# Substitutions at the interface of a minibinder and a YbaK domain protein

The target is a bacterial YbaK/aminoacyl-tRNA synthetase-associated domain-containing protein.

Target sequence: MLTLDELAELLINSECDYEIIEHDKPILKTDDANEYFDSSKAAPVFIVKTEKGFYALVASNQYNRFDFKKLALDSGFSKIKLADKSDVLKVTGYEVGTVPLIGHNLPCLFDSKLLDFTYIYGGTGDKYHTLKIAPQDILRLNKNVLEIEI

Starting minibinder sequence: HVEVTEEELRELYDRFKAAMGGEGAFEGLSALQIAAYFETYLEEKADLSEEEFKAFRALMDQYTPDQLVEKLEQ

Predicted complex (target, then binder):
Amino acid sequence: MLTLDELAELLINSECDYEIIEHDKPILKTDDANEYFDSSKAAPVFIVKTEKGFYALVASNQYNRFDFKKLALDSGFSKIKLADKSDVLKVTGYEVGTVPLIGHNLPCLFDSKLLDFTYIYGGTGDKYHTLKIAPQDILRLNKNVLEIEI
Amino acid sequence: HVEVTEEELRELYDRFKAAMGGEGAFEGLSALQIAAYFETYLEEKADLSEEEFKAFRALMDQYTPDQLVEKLEQ
């Protein structure tokens, strides 16, 4: 688990073009997010449970729903399902909804559609801050990243 | 054919929200994340038959995640 200062240090040392956006309220809906950044470029992080352990699914915010059965088959897994709230906290040290784009220390399933954006917006581990970063840097800075199509 | 209503869906959403911790439970979550966790709740925790689950999922599929959450939070 990284503090906000540790995250910023990691990003600086990794020579990322990033911004940490401070907001004065937690984001609860699209209108809240759009006050601070373009929510169509949000990259929510889902912690998923698989037969091979837990993964961080970094996905575009433009889907209506996920077909986890199809995703598992297409990605070489037998089963993928959302991790419940207690598992997310136990495995990552983060509350659901705060899981950062980097620093969770999990292998990643990365939605290749995100590469269509110059920058994406996602979690920092802190509900009052959002990370703006290039999607290519998420590929570079996370371990064991598998690019997927959803 | 099992038919379900939006009012029944809202009642299930209220139960889901309570299970997630009530007010503030969704802080930091996008509508897509909320919808995905809600679908998982319906499938695993809501004590629905497979036919009921499929009917509620079909009803949810008529909305984008933003529309769904906005409707259910009213």
């Amino acid at each position: 688990m990284l503090t906000l200062d540790e995250l910023a240090e990691l990003l600086i040392n990794s020579e990322c073009d990033y911004e940490i956006i401070e907001h004065d309220k937690p984001i609860l809906k699209t209108d809240d997010a759009n006050e601070y950044f373009d929510s169509s470029k949000a990259a929510p992080v889902f912690i998923v449970k698989t037969e091979k352990g837990f993964y961080a699914l970094v996905a575009s915010n433009q889907y209506n729903r996920f077909d986890f059965k199809k995703l598992a088959l297409d990605s070489g897994f037998s089963k993928i399902k959302l991790a419940d709230k207690s598992d997310v906290l136990k495995v990552t040290g983060y509350e659901v909804g705060t899981v950062p784009l980097i620093g969770h220390n999990l292998p990643c399933l990365f939605d290749s559609k995100l590469l269509d954006f110059t920058y994406i917006y996602g979690g920092t581990g802190d509900k009052y801050h959002t990370l703006k970063i290039a999607p290519q840097d998420i590929l570079r800075l996370n371990k064991n990243v598998l690019e997927i199509e959803i | 054919h099992v038919e379900v209503t939006e009012e029944e869906l809202r009642e299930l959403y209220d139960r889901f929200k309570a299970a997630m911790g009530g007010e503030g439970a969704f802080e930091g979550l996008s509508a897509l994340q909320i919808a995905a966790y809600f679908e998982t709740y319906l499938e695993e925790k809501a004590d629905l038959s497979e036919e009921e689950f499929k009917a509620f999922r079909a009803l949810m599929d008529q909305y984008t995640p933003d529309q769904l959450v906005e409707k259910l939070e009213q």

All structures and binding outcomes here are computed predictions, with no experimental measurements behind them.

## The second and third helices

Step 1 makes the substitution E39D in the binder's second helix, where E39 forms a salt bridge with target R65. Incorporating E39D is predicted to boost affinity, and the variant becomes the baseline, the design on which further substitutions are made. D39 only grazes target R65 and F66, while binder R57 gains a hydrogen bond to the backbone of F66. The shorter side chain may let its neighbors settle more comfortably while keeping a negative charge near R65.

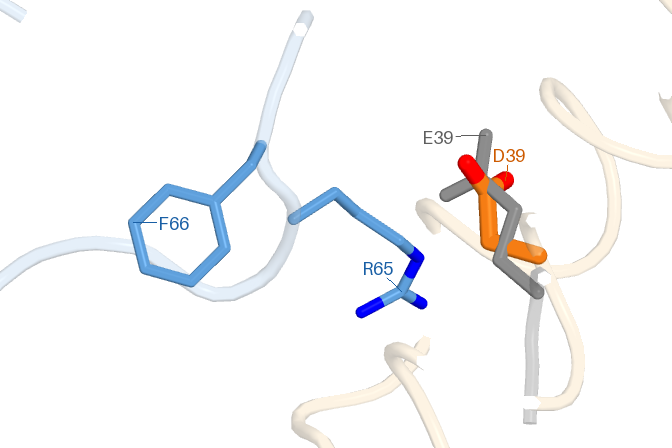
E39D beside target R65 and F66, with the old side chain in gray, the new one in orange and target residues in blue. Only one of the repeated predictions is pictured each time, with dashes for its possible hydrogen bonds; the text counts only contacts that most of the models share.

Step 2 tests Y37I in the same helix. Binder Y37 rests against target L82 and hydrogen-bonds to the backbone of target A83. In predicted binding, the baseline has a large advantage over Y37I and is kept. The variant cannot be placed on the target with confidence, so its contacts are unknown. Isoleucine lacks the ring, reach and hydroxyl of tyrosine, any of which may be needed here.

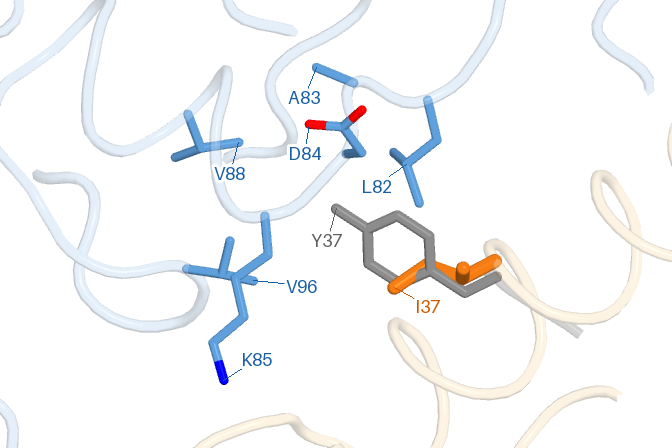
Y37I with target L82, A83, D84, K85, V88 and V96.

Step 3 introduces R57M in the third helix, where binder R57 donates a hydrogen bond to the backbone of target F66. The computed effect on binding is about neutral, and R57 stays. Methionine gives up that bond and lies against target R65, while binder Y37 picks up contact with target V96. In this baseline, the new packing may roughly repay what is lost.

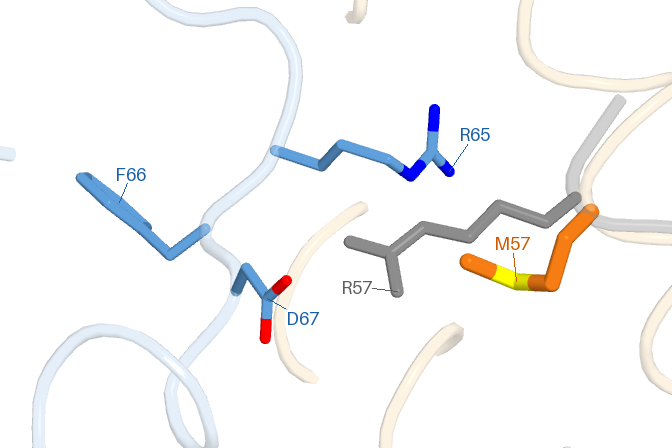
R57M with target R65, F66 and D67.

## The loop and the length of the second helix

Step 4 places A25L in the loop before the second helix. Binder A25 hydrogen-bonds through its backbone to target K85. Swapped into the baseline, A25L is predicted to impair binding, so it is set aside. L25 keeps the backbone bond; elsewhere, binder Y37 gains target V96 and binder R57 loses its bond to target F66. Leucine adds no contact of its own, and its bulk may suit the loop less well.

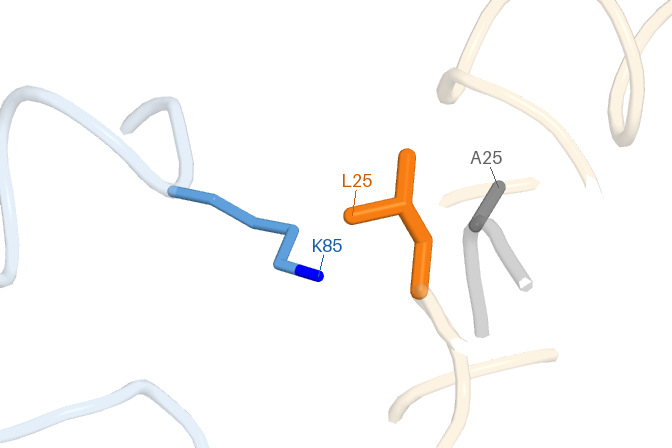
A25L beside target K85.

Step 5 makes A31G near the start of the second helix, where binder A31 and target L28 share a hydrogen bond between their backbones. The predicted change in binding is a decrease, and alanine is retained. G31 scarcely meets L28. Binder L32 gains contact with target F66, but binder R57 and D66 lose hydrogen bonds to target F66 and T30, respectively. Glycine favors helices much less than alanine does, so it may loosen this segment.

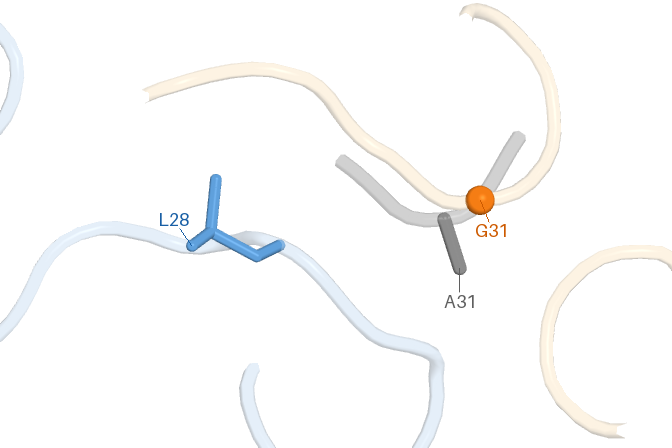
A31G beside target L28.

Step 6 tests T40P farther along the helix, where binder T40 brushes target L82. With T40P, the modelled affinity falls steeply, and the baseline stands. No reliable bound arrangement emerges. Proline lacks the amide hydrogen needed for helical hydrogen bonding, so it probably distorts the helix that presents binder L32, Q33 and Y37. A position with little direct contact can still matter through its backbone.

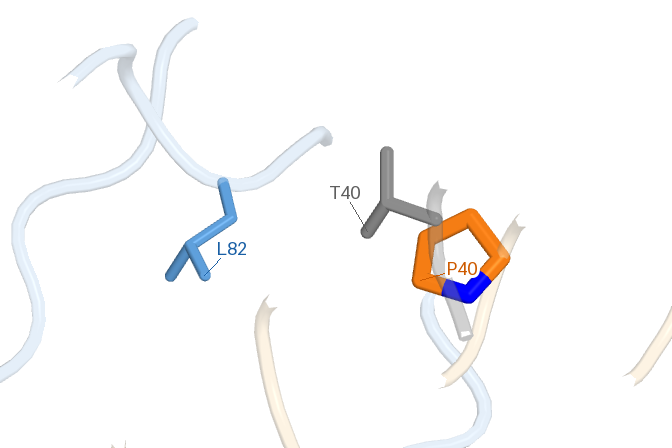
T40P beside target L82.

Step 7 introduces E44I at a binder glutamate that forms a salt bridge with target K81. Incorporating E44I is expected to reduce affinity, so E44 remains. Isoleucine still lies against K81, and binder Y37 gains contact with target V96. Nonpolar contact with the lysine appears to be a poor replacement for pairing with its charge.

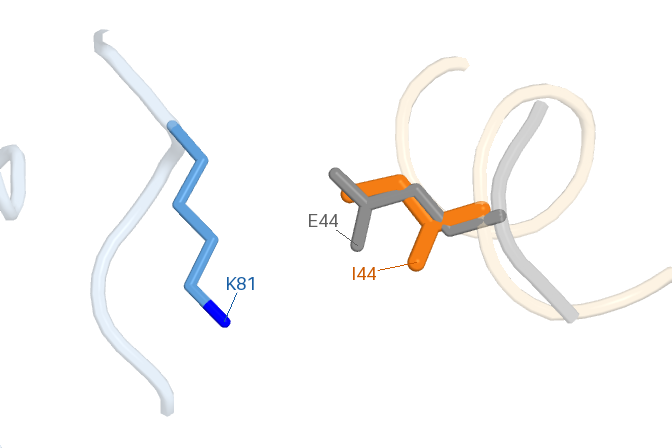
E44I beside target K81.

Step 8 returns to the loop with L29A, where binder L29 leans on target V96. The predicted comparison with the baseline is roughly a tie, and the substitution is not carried forward. A29 makes only glancing contact with target I27, L28, V96 and G97. Binder F26 now meets target K85, however, and binder Y37 meets V96, which may compensate for the smaller side chain.

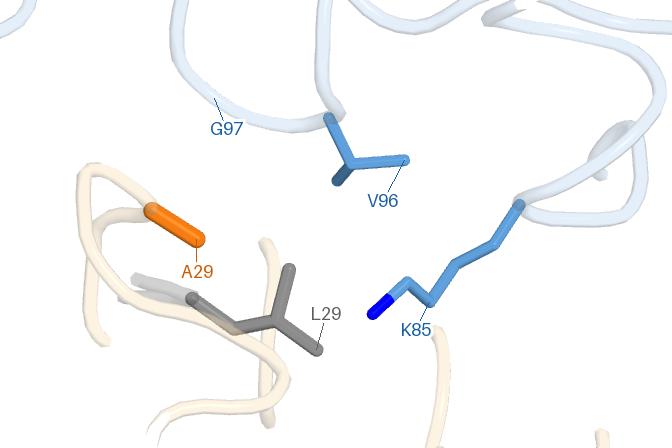
L29A with target K85, V96 and G97.

Step 9 makes Q33E in the second helix, where binder Q33 sits against target F46. The predicted effect on binding is essentially neutral, and Q33 is kept. E33 trades that packing for a hydrogen bond to the backbone of target G97, while binder R57 loses its bond to target F66. The site seems able to accommodate either of these similarly sized polar residues.

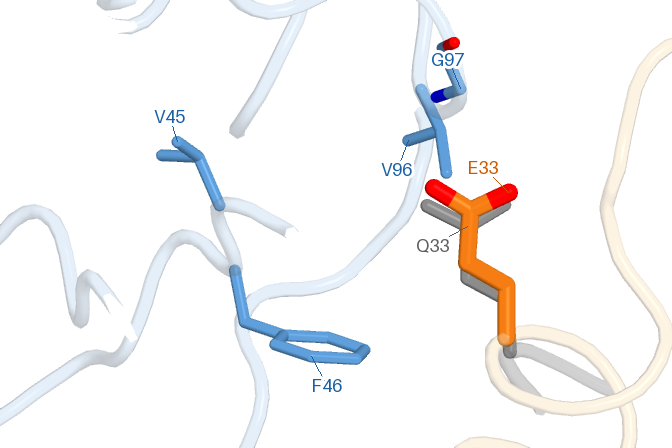
Q33E with target V45, F46, V96 and G97.

Step 10 tests A36V one turn along, where binder A36 only just reaches target L82. Placed in the baseline, A36V boosts predicted binding, making A36V/E39D the new baseline. Valine nestles against target F46, F66 and L82. Binder L32, Y37 and T40 also gain packing with target N64, V96 and L82, respectively, although binder R57 loses its bond to F66. The added methyl groups probably fill a hydrophobic space and seat the helix more snugly.

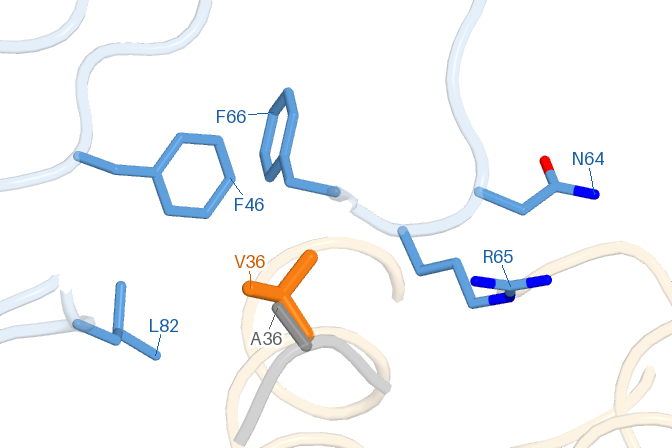
A36V with target F46, N64, R65, F66 and L82.

## The third and fourth helices

Step 11 applies R57M to this baseline, in which binder R57 lies against target R65 with their positive charges close together. The computed change in binding is a large decrease, and R57 is retained. M57 also contacts R65. Binder V36 gains target F68, binder D39 forms a salt bridge with R65, and binder Y63 makes a backbone hydrogen bond to target N64, while binder L32 loses N64. These contacts do not explain so large a loss. The contrast with step 3 shows that a substitution tolerated in one sequence can be costly in a close relative.

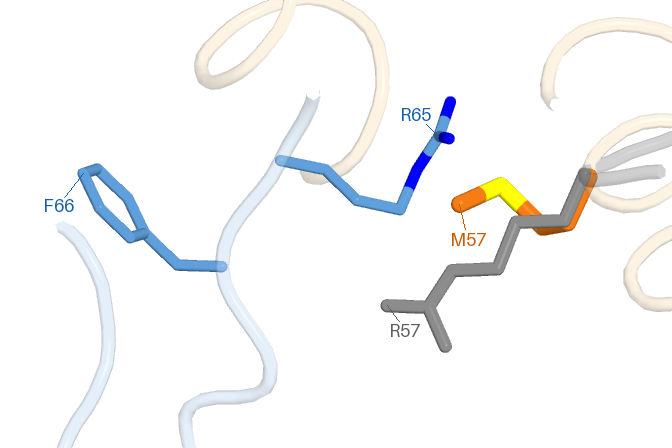
R57M with target R65 and F66.

Step 12 makes D66E in the fourth helix. Binder D66 rests on target K29 and hydrogen-bonds to both the backbone and side chain of target T30. With D66E, predicted affinity falls, and the baseline is unchanged. E66 preserves these interactions and adds packing against T30; binder V36 gains target F68, but binder L32 loses target P44. Accommodating the extra methylene may strain the fit elsewhere.

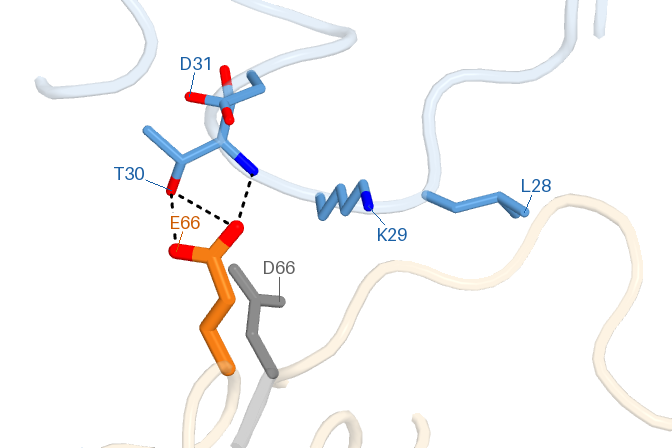
D66E with target L28, K29, T30 and D31.

## The loop and the flanking polar contacts

Step 13 introduces L29M at the binder leucine that touches target V96. Incorporating L29M is predicted to boost affinity, and it joins A36V/E39D in the baseline. M29 contacts the same valine, so the contacts alone do not account for the gain. Since alanine roughly matches leucine in step 8, the benefit may come from the flexible shape of methionine more than from bulk.

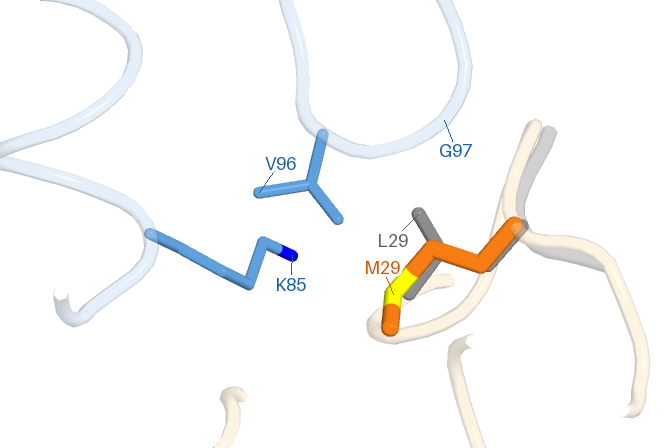
L29M with target K85, V96 and G97.

Step 14 tries D66E with M29 in place. Binder D66 still contacts target K29 and bonds to the backbone and side chain of target T30. The predicted advantage goes to the baseline, which keeps D66. The binder shifts on the target, and E66 holds the T30 side chain but loses the backbone bond and K29. Binder M20 trades packing for a backbone bond to target K85, and binder E27 gains target L28 and K127, while binder A25 and S30 lose K85 and L28, respectively. Both tests suggest that the shorter acid fits this site better.

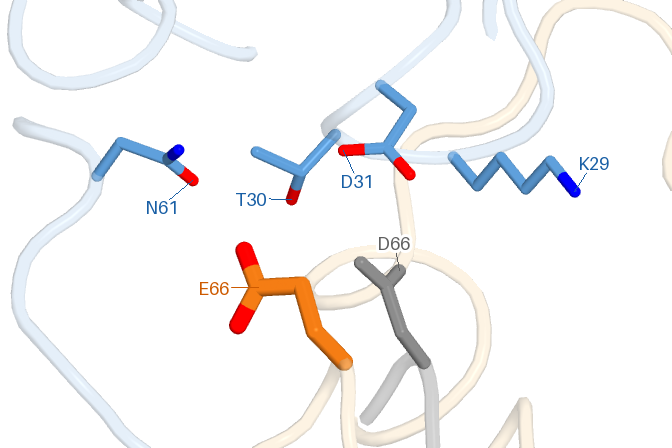
D66E with target K29, T30, D31 and N61.

Step 15 applies A25L to the current baseline, where the backbone of binder A25 bonds to target K85. The modelled effect on binding is negative, and A25 stays. Leucine now packs against K85 in place of that bond. Binder E27 gains a salt bridge with target K127, but binder M20, S30 and L32 lose contact with target K85, L28 and P44, respectively. Leucine is unfavorable whether or not the backbone bond survives, which suggests that its bulk disturbs the loop.

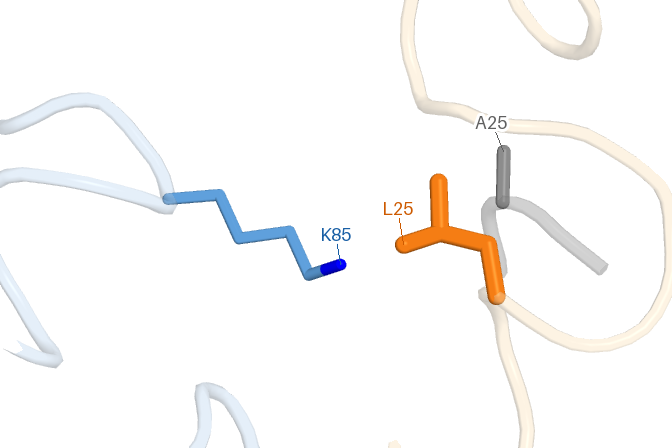
A25L beside target K85.

Step 16 makes D61L in the third helix, where binder D61 forms a salt bridge with target R65. Swapped into the baseline, D61L is expected to impair binding and is not adopted. Leucine touches R65 but cannot balance its charge. Binder M20 and E27 gain interactions, while binder A25 loses its bond to target K85 and binder S30 and A31 lose their hold on target L28. As at binder position 44, packing seems unable to replace a salt bridge.

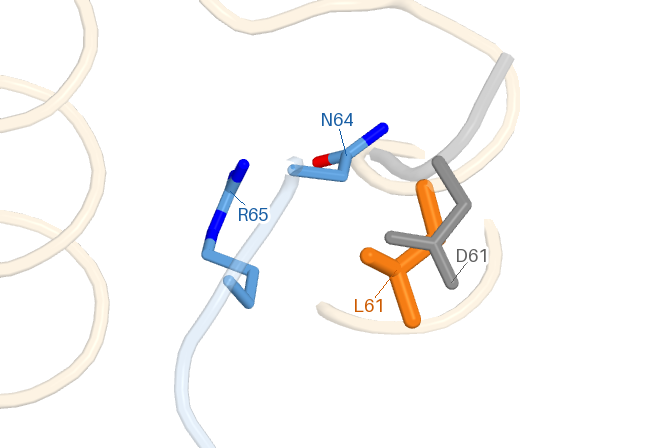
D61L with target N64 and R65.

## The start of the second helix

Step 17 tests L32W, where binder L32 fits against target P44, F46 and N64. With L32W, the computed affinity falls, so L32 is kept. Tryptophan contacts target K29 and N61 instead. Binder E27, Q33 and Y37 gain contacts, but binder V36 loses target L82 and Y37 loses its bond to target A83. The indole is probably too large for the space leucine occupies and unsettles the helix.

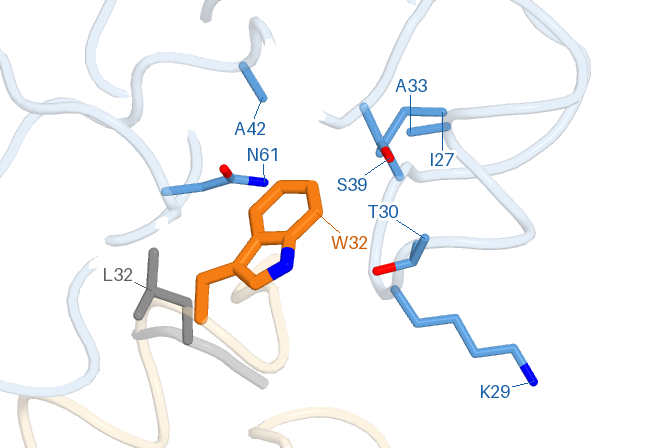
L32W with target I27, K29, T30, A33, S39, A42 and N61.

Step 18 applies A31G to the current baseline, where the backbones of binder A31 and target L28 are hydrogen-bonded. The predicted change in binding is a decrease, and A31 remains. This time the bond survives and no other contact changes. Added backbone flexibility is therefore a likelier explanation for both glycine results than the loss of any particular bond.

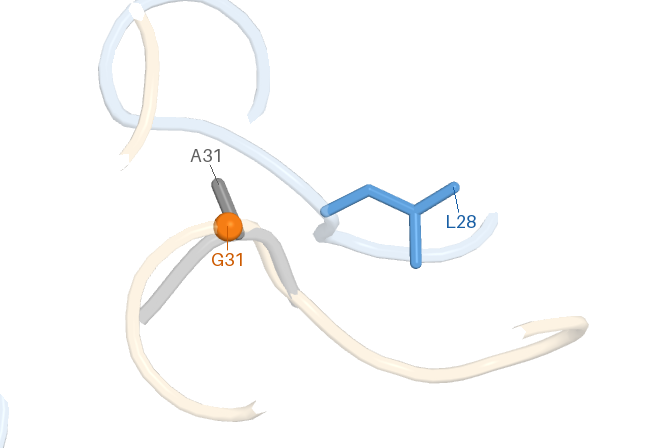
A31G beside target L28.

## The whole interface

The best design carries L29M/A36V/E39D. It is predicted to bind far better than the starting design, and its interface is modelled with confidence.

Final sequence: HVEVTEEELRELYDRFKAAMGGEGAFEGMSALQIAVYFDTYLEEKADLSEEEFKAFRALMDQYTPDQLVEKLEQ

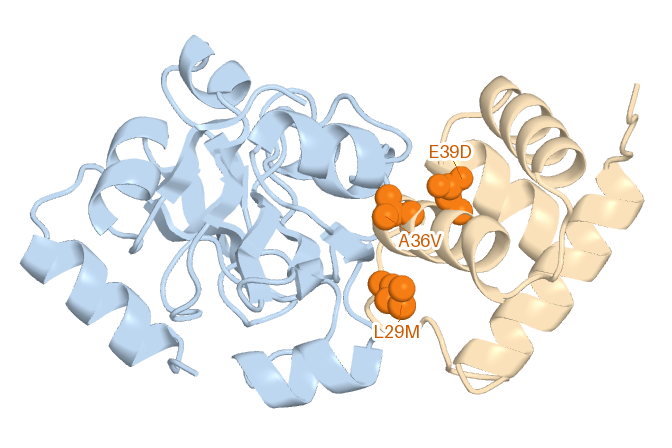
The final complex, with the target in pale blue, the binder in pale orange and the side chains that differ from the start as orange spheres.

The predictions favor an intact second helix laid against the target's hydrophobic F46, F66, L82 and V96. On the binder, this means leucine at 32, valine in preference to alanine at 36, and tyrosine at 37, which both packs and bonds to the backbone of target A83. Binder position 33 accepts glutamine or glutamate. In the preceding loop, methionine is preferred at 29 and a small residue at 25.

Around this core, the predictions favor binder acids at 44 and 61 to pair with target K81 and R65. Aspartate is preferred over glutamate at binder 39, near target R65, and at binder 66, against target T30. Binder R57 is best retained once V36 is present. The changes to avoid are glycine at 31, proline at 40, isoleucine at 37, added bulk at 25 or 32, and hydrophobic replacements for the binder's salt-bridging acids.